Designing an antibody Fv against a RimP N-terminal domain

The target is a Bacillota protein containing the N-terminal domain of the ribosome maturation factor RimP.

Target sequence: MEDKVKALVEDKIKDLGLFVSSVYYSTEEGVKSLNIELDSDDVIDVNKITTATKIINPIMDDNNLCDDIDVLDIHSKEKGDM

The site spans a helical face, from V46 to D61, and neighbouring strands and loops that include E28, V31 and D70 to S76.

Starting Fv: VH: EVQLVESGGGLVQPGRSLRLSCTTSGFLFRYAFMSWFRQAPGKGLEWVGFILKKSNGGTAEYAAFVKGRFTISRDDSRSIAYLQMTSLKPEDTAVYYCSRDGYPYGGPWYWGQGTLVTVSS VL: DILMTQTPLSLSVTPGQPASISCKSSQSLRLTEDTSDLYWYLQKPGQSPQLLIYEASNRASGVPERFSGSGSGTDFTLKIRRVEAEDVGVYYCMQTWEFPYTFGQGTKVEIK

Backbone model:
């Protein structure tokens, strides 16, 4: 999954200064999510997160990569040891 | 069915505070961004602010005309978004709308019915 | 801030005739080759705004087929193939490319 997502997505978000750091499934409170974690060498501001979400969501849907999940959760890599 | 219901509007004096609530149901609230908009009587639509979902840090953005006076917050356990307004001015008189943003795809899709805030002496 | 310019600001249409509304942005709203970050809303009299078109050309669920959106980059068009009485109200374009989100001035559509 991670390699497939990177192949589909990374060139489309490159101009935002973003890359995919990890892709993983999680389940919280019965909600199964596919997580796409983004990272950058620069600060990731709110606009970069929202723009990346708008670019990635249709790509994932068009490739039928969301069929077995309840939600696609696109978020930035957590900074620090939190 | 997706529902958003704004509440907490009313008549307030200039300089006072008011908190609006956006009560939601029918979607996974914690995975949505939320936007607030307003519309002065007889005028066009204006964006007020936006809040990220918690997994993106829960950070808010504001229009310049409300920055420093308004605060957007969210309670994911109750599926409620809030707009805390302080130092209210007559030009803040408007119908205020909340909207589900960014979930599952892209910008503001569903809007509530609105709640009227009137700021007058 | 991205300036959104709608034309015309007012439109009077005979029922059954087409209507066309232009929206121009002060900078490109292009997200991908096929999508732009542009939304169309209708606000019927006394109601809240309702989404018609998302990402410039996609009809929202439940929106009649007579509505269509087109354009990319900076120039966008909303078309109503055959205007019906229920289509009266104010139409807004909005961009979400960057904060702050900004709207066009609105286009009031009236019958006759």
């Amino acid at each position: 999954m991670e390699d497939k997502v990177k192949a589909l997505v990374e060139d489309k978000i490159k101009d935002l200064g973003l890359f995919v750091s990890s892709v993983y499934y999680s389940t919280e409170e019965g909600v199964k999510s596919l997580n796409i974690e983004l990272d950058s060498d620069d600060v990731i501001d709110v606009n970069k997160i929202t723009t990346a979400t708008k670019i990635i969501n249709p790509i994932m849907d068009d490739n039928n990569l969301c069929d077995d999940i309840d939600v696609l959760d696109i978020h930035s890599k957590e900074k620090g040891d939190m | 069915e997706v529902q958003l219901v704004e509440s907490g509007g009313g008549l307030v004096q200039p300089g006072r505070s008011l908190r609006l609530s956006c009560t939601t149901s029918g979607f996974l609230f914690r995975y949505a961004f939320m936007s607030w908009f307003r519309q002065a009587p007889g005028k066009g639509l204006e964006w007020v602010g936006f809040i990220l979902k918690k997994s993106n840090g829960g950070t808010a953005e504001y229009a310049a005309f409300v920055k420093g006076r308004f605060t957007i917050s969210r309670d994911d356990s109750r599926s409620i978004a809030y707009l805390q307004m302080t130092s209210l001015k007559p030009e803040d008189t408007a119908v205020y709308y909340c909207s589900r943003d960014g979930y599952p795809y892209g910008g503001p899709w569903y809007w509530g019915q609105g709640t009227l805030v009137t700021v007058s002496s | 801030d991205i300036l959104m310019t709608q034309t015309p600001l007012s439109l009077s249409v005979t029922p059954g005739q087409p209507a066309s509304i232009s929206c121009k942005s002060s900078q490109s709203l292009r997200l991908t080759e096929d999508t732009s970050d542009l939304y169309w809303y209708l606000q019927k009299p006394g109601q809240s705004p309702q989404l018609l078109i998302y990402e410039a050309s996609n009809r929202a669920s439940g929106v009649p087929e007579r509505f269509s959106g087109s354009g990319s980059g900076t120039d966008f068009t909303l078309k109503i193939r055959r205007v019906e009485a229920e289509d009266v109200g104010v139409y807004y374009c909005m961009q979400t490319w960057e904060f702050p989100y900004t709207f066009g001035q609105g286009t009031k559509v009236e019958i006759k």

Numbering runs sequentially along each chain. Binder residues are marked VH or VL, and unmarked residues belong to the target. All structures and outcomes here are computed predictions, not measurements.

1. Q: Does VL E98Q bring stronger predicted binding than the starting design? A: No, it matches the start and is not kept. Glutamate and glutamine both only graze N47, so the charge here seems to matter little.

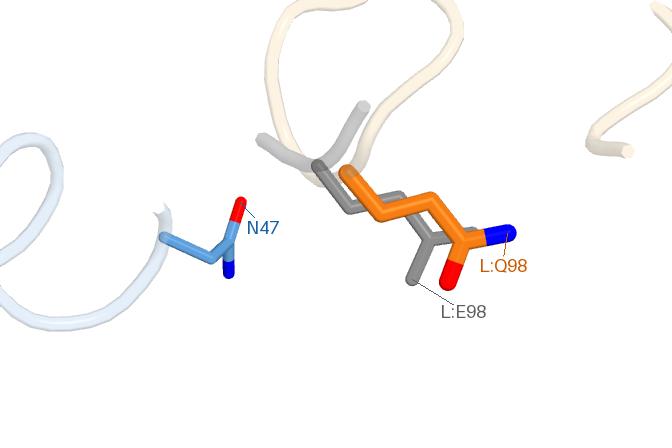
VL E98Q beside N47, with the old side chain gray, the new one orange and target residues blue. Here and below, any dashes link polar atoms that lie close in one sampled model; the description keeps to bonds found in a majority of the models.

2. Q: Is predicted binding diminished in the VH P104Y + VL E98Q variant? A: No, it is about level, and the start stays. VH 104 hydrogen-bonds to N57 through its backbone, which tyrosine does as well as proline. VL Q98 again just brushes N47.

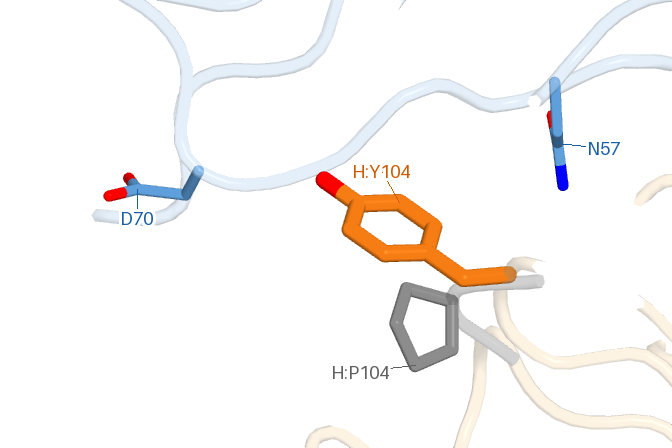
VH P104Y with N57 and D70.

3. Q: Is the variant with VH P104Y alone predicted to bind more tightly than the start? A: No, about as tightly, so it is set aside. The backbone bond to N57 persists, while neighbouring VH Y105 stops packing against D61 at no evident cost.

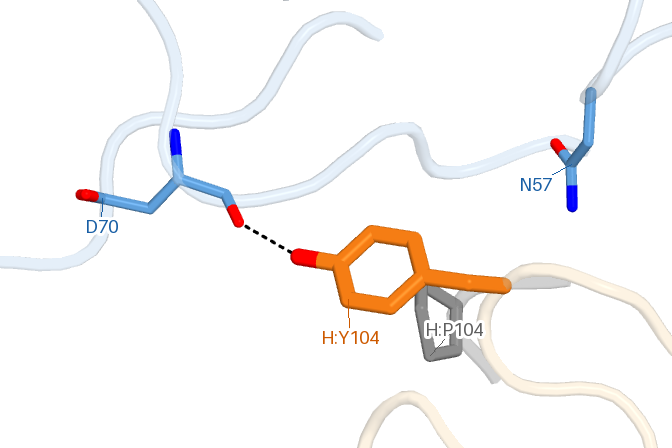
VH P104Y near N57 and D70.

4. Q: Does VL D37Q strengthen predicted binding? A: No, it matches the start, which stays. The aspartate packs against K54 and forms a salt bridge with it, whereas neutral glutamine hardly reaches it. VL T96 also loses a hydrogen bond to K54, and VL F99 gains packing on T50. Either the salt bridge is dispensable or the new packing offsets it.

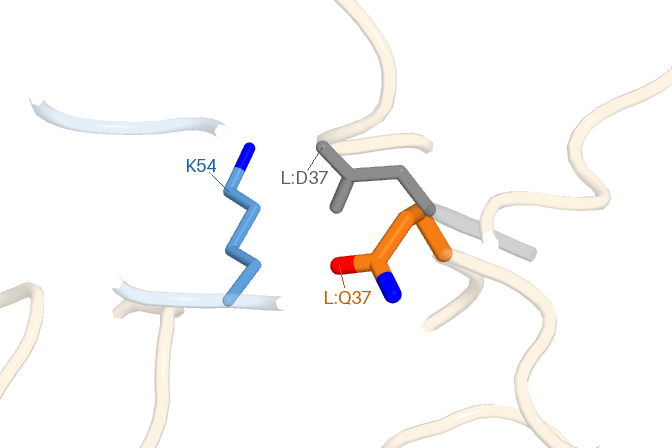
VL D37Q beside K54.

5. Q: Is predicted binding diminished by VH K54R + N56D? A: No, it is enhanced, and this becomes the best design so far. VH K54 has no steady contact, but the arginine forms a salt bridge with E28, as VH R30 gives up its own. VH D56 still packs on I49 and H75, and its hydrogen bond to the target backbone moves from I74 to S76. These contacts may suit the site better, but neither change can be credited alone.

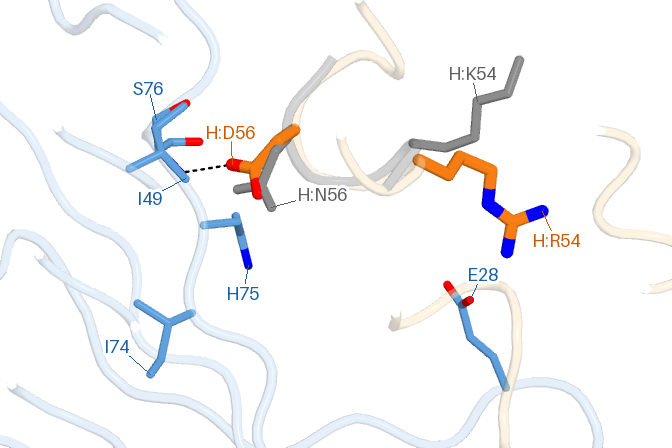
VH K54R + N56D with E28, I49, I74, H75 and S76.

6. Q: Is the VH L52A variant predicted to bind more tightly than the best design so far? A: Yes, more tightly, and the change is carried forward. Leucine packs on V46 and I49, while alanine only skims V46. Elsewhere, VH D56 gains a hydrogen bond to S76 and VL W97 packs on T51, although VH Y105 loses packing on D61 and VH E61 comes near the like-charged D45. The smaller side chain may let the surrounding loops settle better against the target.

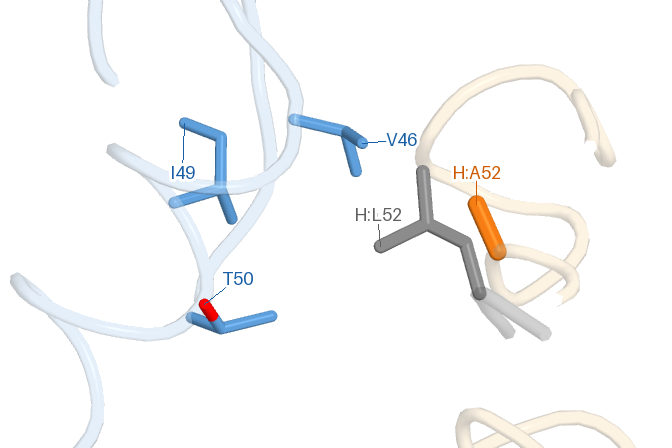
VH L52A with V46, I49 and T50.

7. Q: Does VH Y31P + VL L31A bring stronger predicted binding? A: No, it weakens greatly, and the pair is dropped. The tyrosine lies across V31, V71 and D73, and the leucine against K54. The variant has no reliably modelled position on the target, so its contacts are unknown. Lost packing or a loop distorted by proline could be responsible.

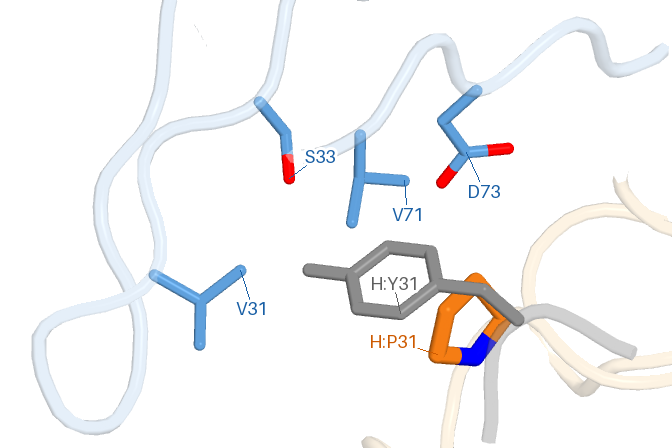
VH Y31P with V31, S33, V71 and D73.

8. Q: Is predicted binding diminished by VL T32D + T96I? A: Yes, and neither change is kept. VL T32 grazes I55, while the aspartate has no steady contact. The hydrogen bond from VL T96 to K54 goes with isoleucine, which has no hydroxyl and only brushes N47 and K54. VL F99 also loses packing on V46. These losses may add up, but the two changes cannot be separated.

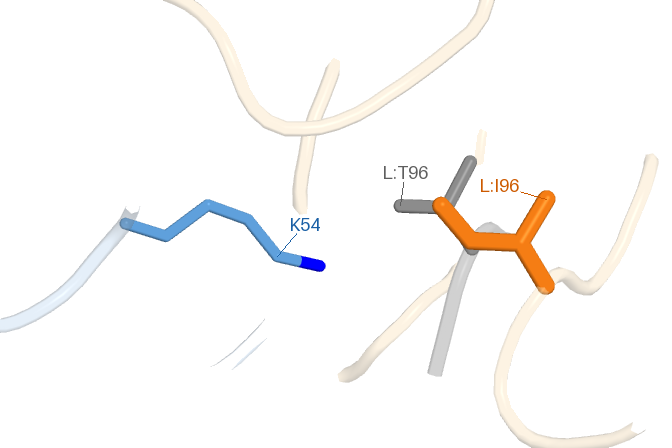
VL T96I beside K54.

9. Q: Is the VH P104Y + VL W97L variant predicted to bind more tightly? A: No, about as tightly, and it is not adopted. The tyrosine keeps the backbone bond to N57 and adds packing on C66 and L72. The leucine keeps the backbone bond to N47 but loses tryptophan's packing on T51. Gain and loss may cancel, or both may be minor.

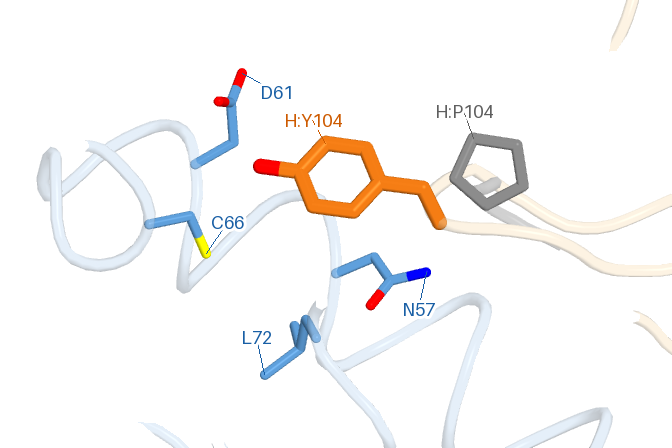
VH P104Y with N57, D61, C66 and L72.

10. Q: Does VL D37W strengthen predicted binding? A: No, it weakens sharply, and the change is discarded. Tryptophan packs on K54 but cannot form the salt bridge. VL L31 gains packing on T51, while the VH R54 bridge to E28 and the VH P104 bond to N57 both disappear. Since glutamine is tolerated here in trial 4, the likelier problem is a bulky ring shifting the whole interface.

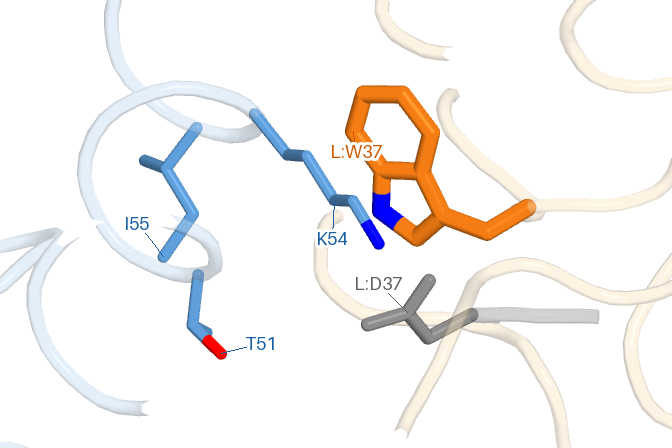
VL D37W with T51, K54 and I55.

11. Q: Is predicted binding diminished when VH P104Y alone is added to the best design so far? A: No, it is essentially unchanged, and proline stays. As on the starting design, the backbone bond to N57 survives and the ring adds no steady contact.

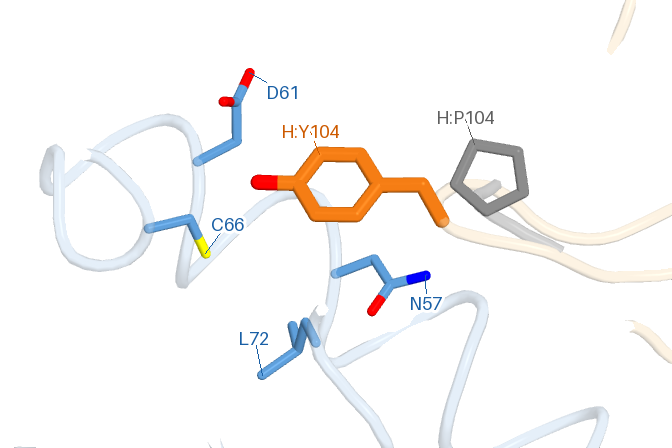
VH P104Y near N57, D61, C66 and L72.

12. Q: Is the VH R30K + K53M variant predicted to bind more tightly? A: No, far less tightly, and it is dropped. VH K30 trades arginine's hydrogen bond to the E28 backbone for a salt bridge with E28. Uncharged VH M53 loses lysine's salt bridge with D73 and hydrogen bond to the I74 backbone. Nearby, VH Y31 stops packing on D73, VH R54 loses its bridge to E28, and VH D56 loses a bond to S76. This polar network seems to unravel, though either change could contribute.

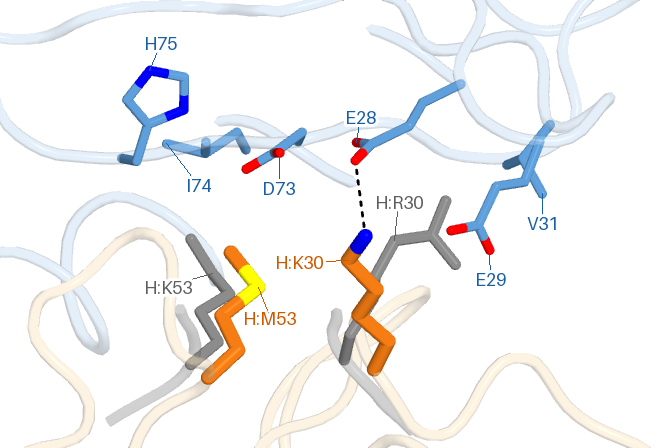
VH R30K + K53M with E28, E29, V31, D73, I74 and H75.

13. Q: Does VH Y103E + VL W97L bring stronger predicted binding? A: No, it matches the best design so far, which stays. The tyrosine's packing on V71 goes, with no steady contact from glutamate to replace it. The leucine loses T51 but holds the backbone bond to N47. Neither aromatic ring appears essential.

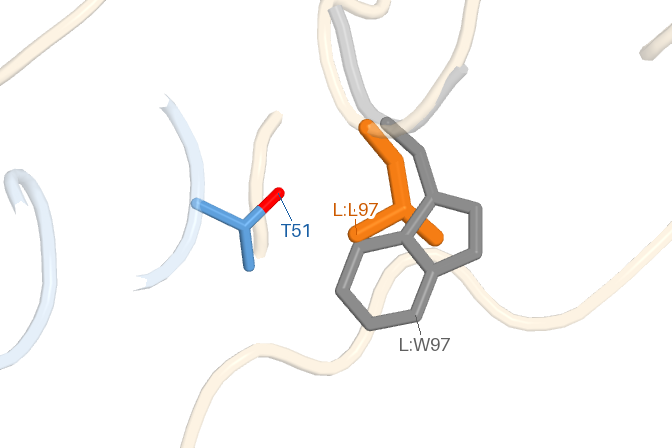
VL W97L beside T51.

14. Q: Is predicted binding diminished by VH Y103E + P104R? A: No, it holds about level, and the pair is not kept. VH E103 again gives up V71. The arginine retains the backbone bond to N57, packs against that residue and forms a salt bridge with D61. These additions bring no net gain, perhaps because an exposed ion pair competes with water.

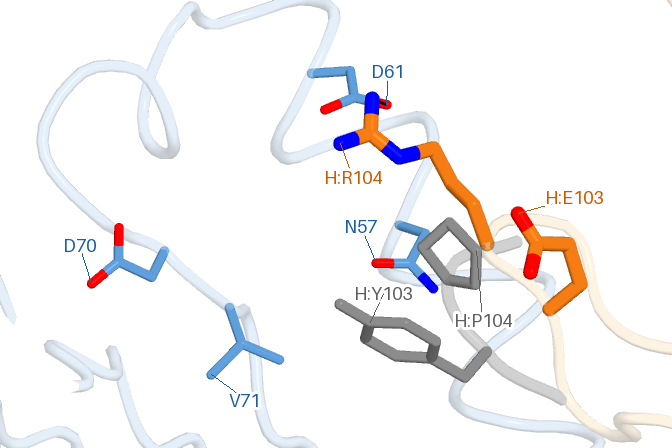
VH Y103E + P104R with N57, D61, D70 and V71.

15. Q: Is the variant with VL W97L alone predicted to bind more tightly? A: No, about as tightly, so tryptophan stays. Packing on T51 is lost, the backbone bond to N47 remains, and VH L28 picks up D70. As in trials 8, 9, 10, 13 and 14, VH E61 is no longer close to D45, yet none of these variants improves, which suggests that this repulsion costs little.

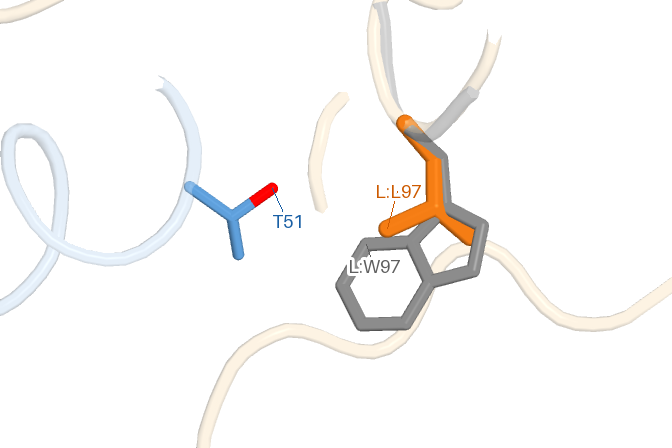
VL W97L near T51.

16. Q: Does VL T96S strengthen predicted binding? A: No, it matches the best design so far and is not adopted. Serine retains a hydroxyl and the hydrogen bond to K54, so threonine's methyl group seems unnecessary.

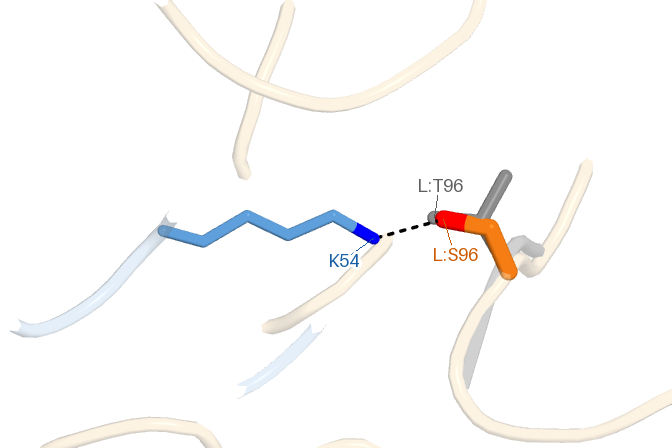
VL T96S beside K54.

The overall best design comes from trial 6 and carries VH L52A + K54R + N56D. It is predicted to bind far better than the start, with a confidently modelled interface.

Final Fv: VH: EVQLVESGGGLVQPGRSLRLSCTTSGFLFRYAFMSWFRQAPGKGLEWVGFIAKRSDGGTAEYAAFVKGRFTISRDDSRSIAYLQMTSLKPEDTAVYYCSRDGYPYGGPWYWGQGTLVTVSS VL: DILMTQTPLSLSVTPGQPASISCKSSQSLRLTEDTSDLYWYLQKPGQSPQLLIYEASNRASGVPERFSGSGSGTDFTLKIRRVEAEDVGVYYCMQTWEFPYTFGQGTKVEIK

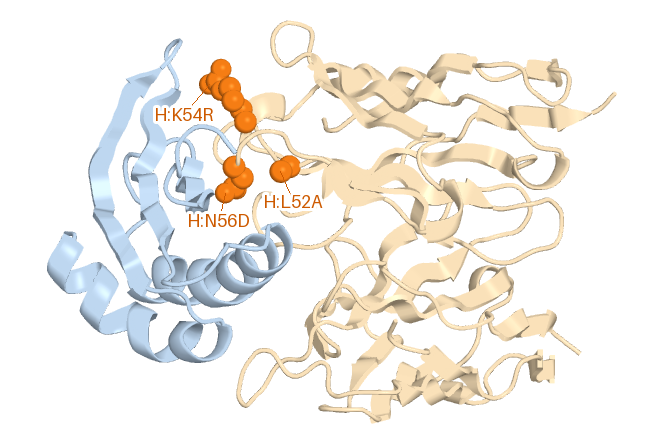
The final complex, with the target pale blue, the binder pale orange and side chains that differ from the start as orange spheres.

What does this target want from a binder? Along its strands and loops, the predictions favor a polar network: lysine at VH 53 for D73, arginine at VH 54 for E28, and aspartate at VH 56 for S76. Beside these, VH Y31 covers V31, V71 and D73. The support for each comes from paired changes, so their individual shares are uncertain.

Along the helical face, the predictions favor a small side chain at VH 52, with VH F33, VH F50 and VL F99 supplying aromatic packing around V46 and T50. K54 is best met by a hydroxyl at VL 96 and a modest polar residue at VL 37. VH 104 and VL 97 bond through their backbones and tolerate the replacements tried, as do the side-chain positions VH 103 and VL 98.

The predictions argue against tryptophan at VL 37, and against the pairs VH Y31P + VL L31A, VH R30K + K53M and VL T32D + T96I.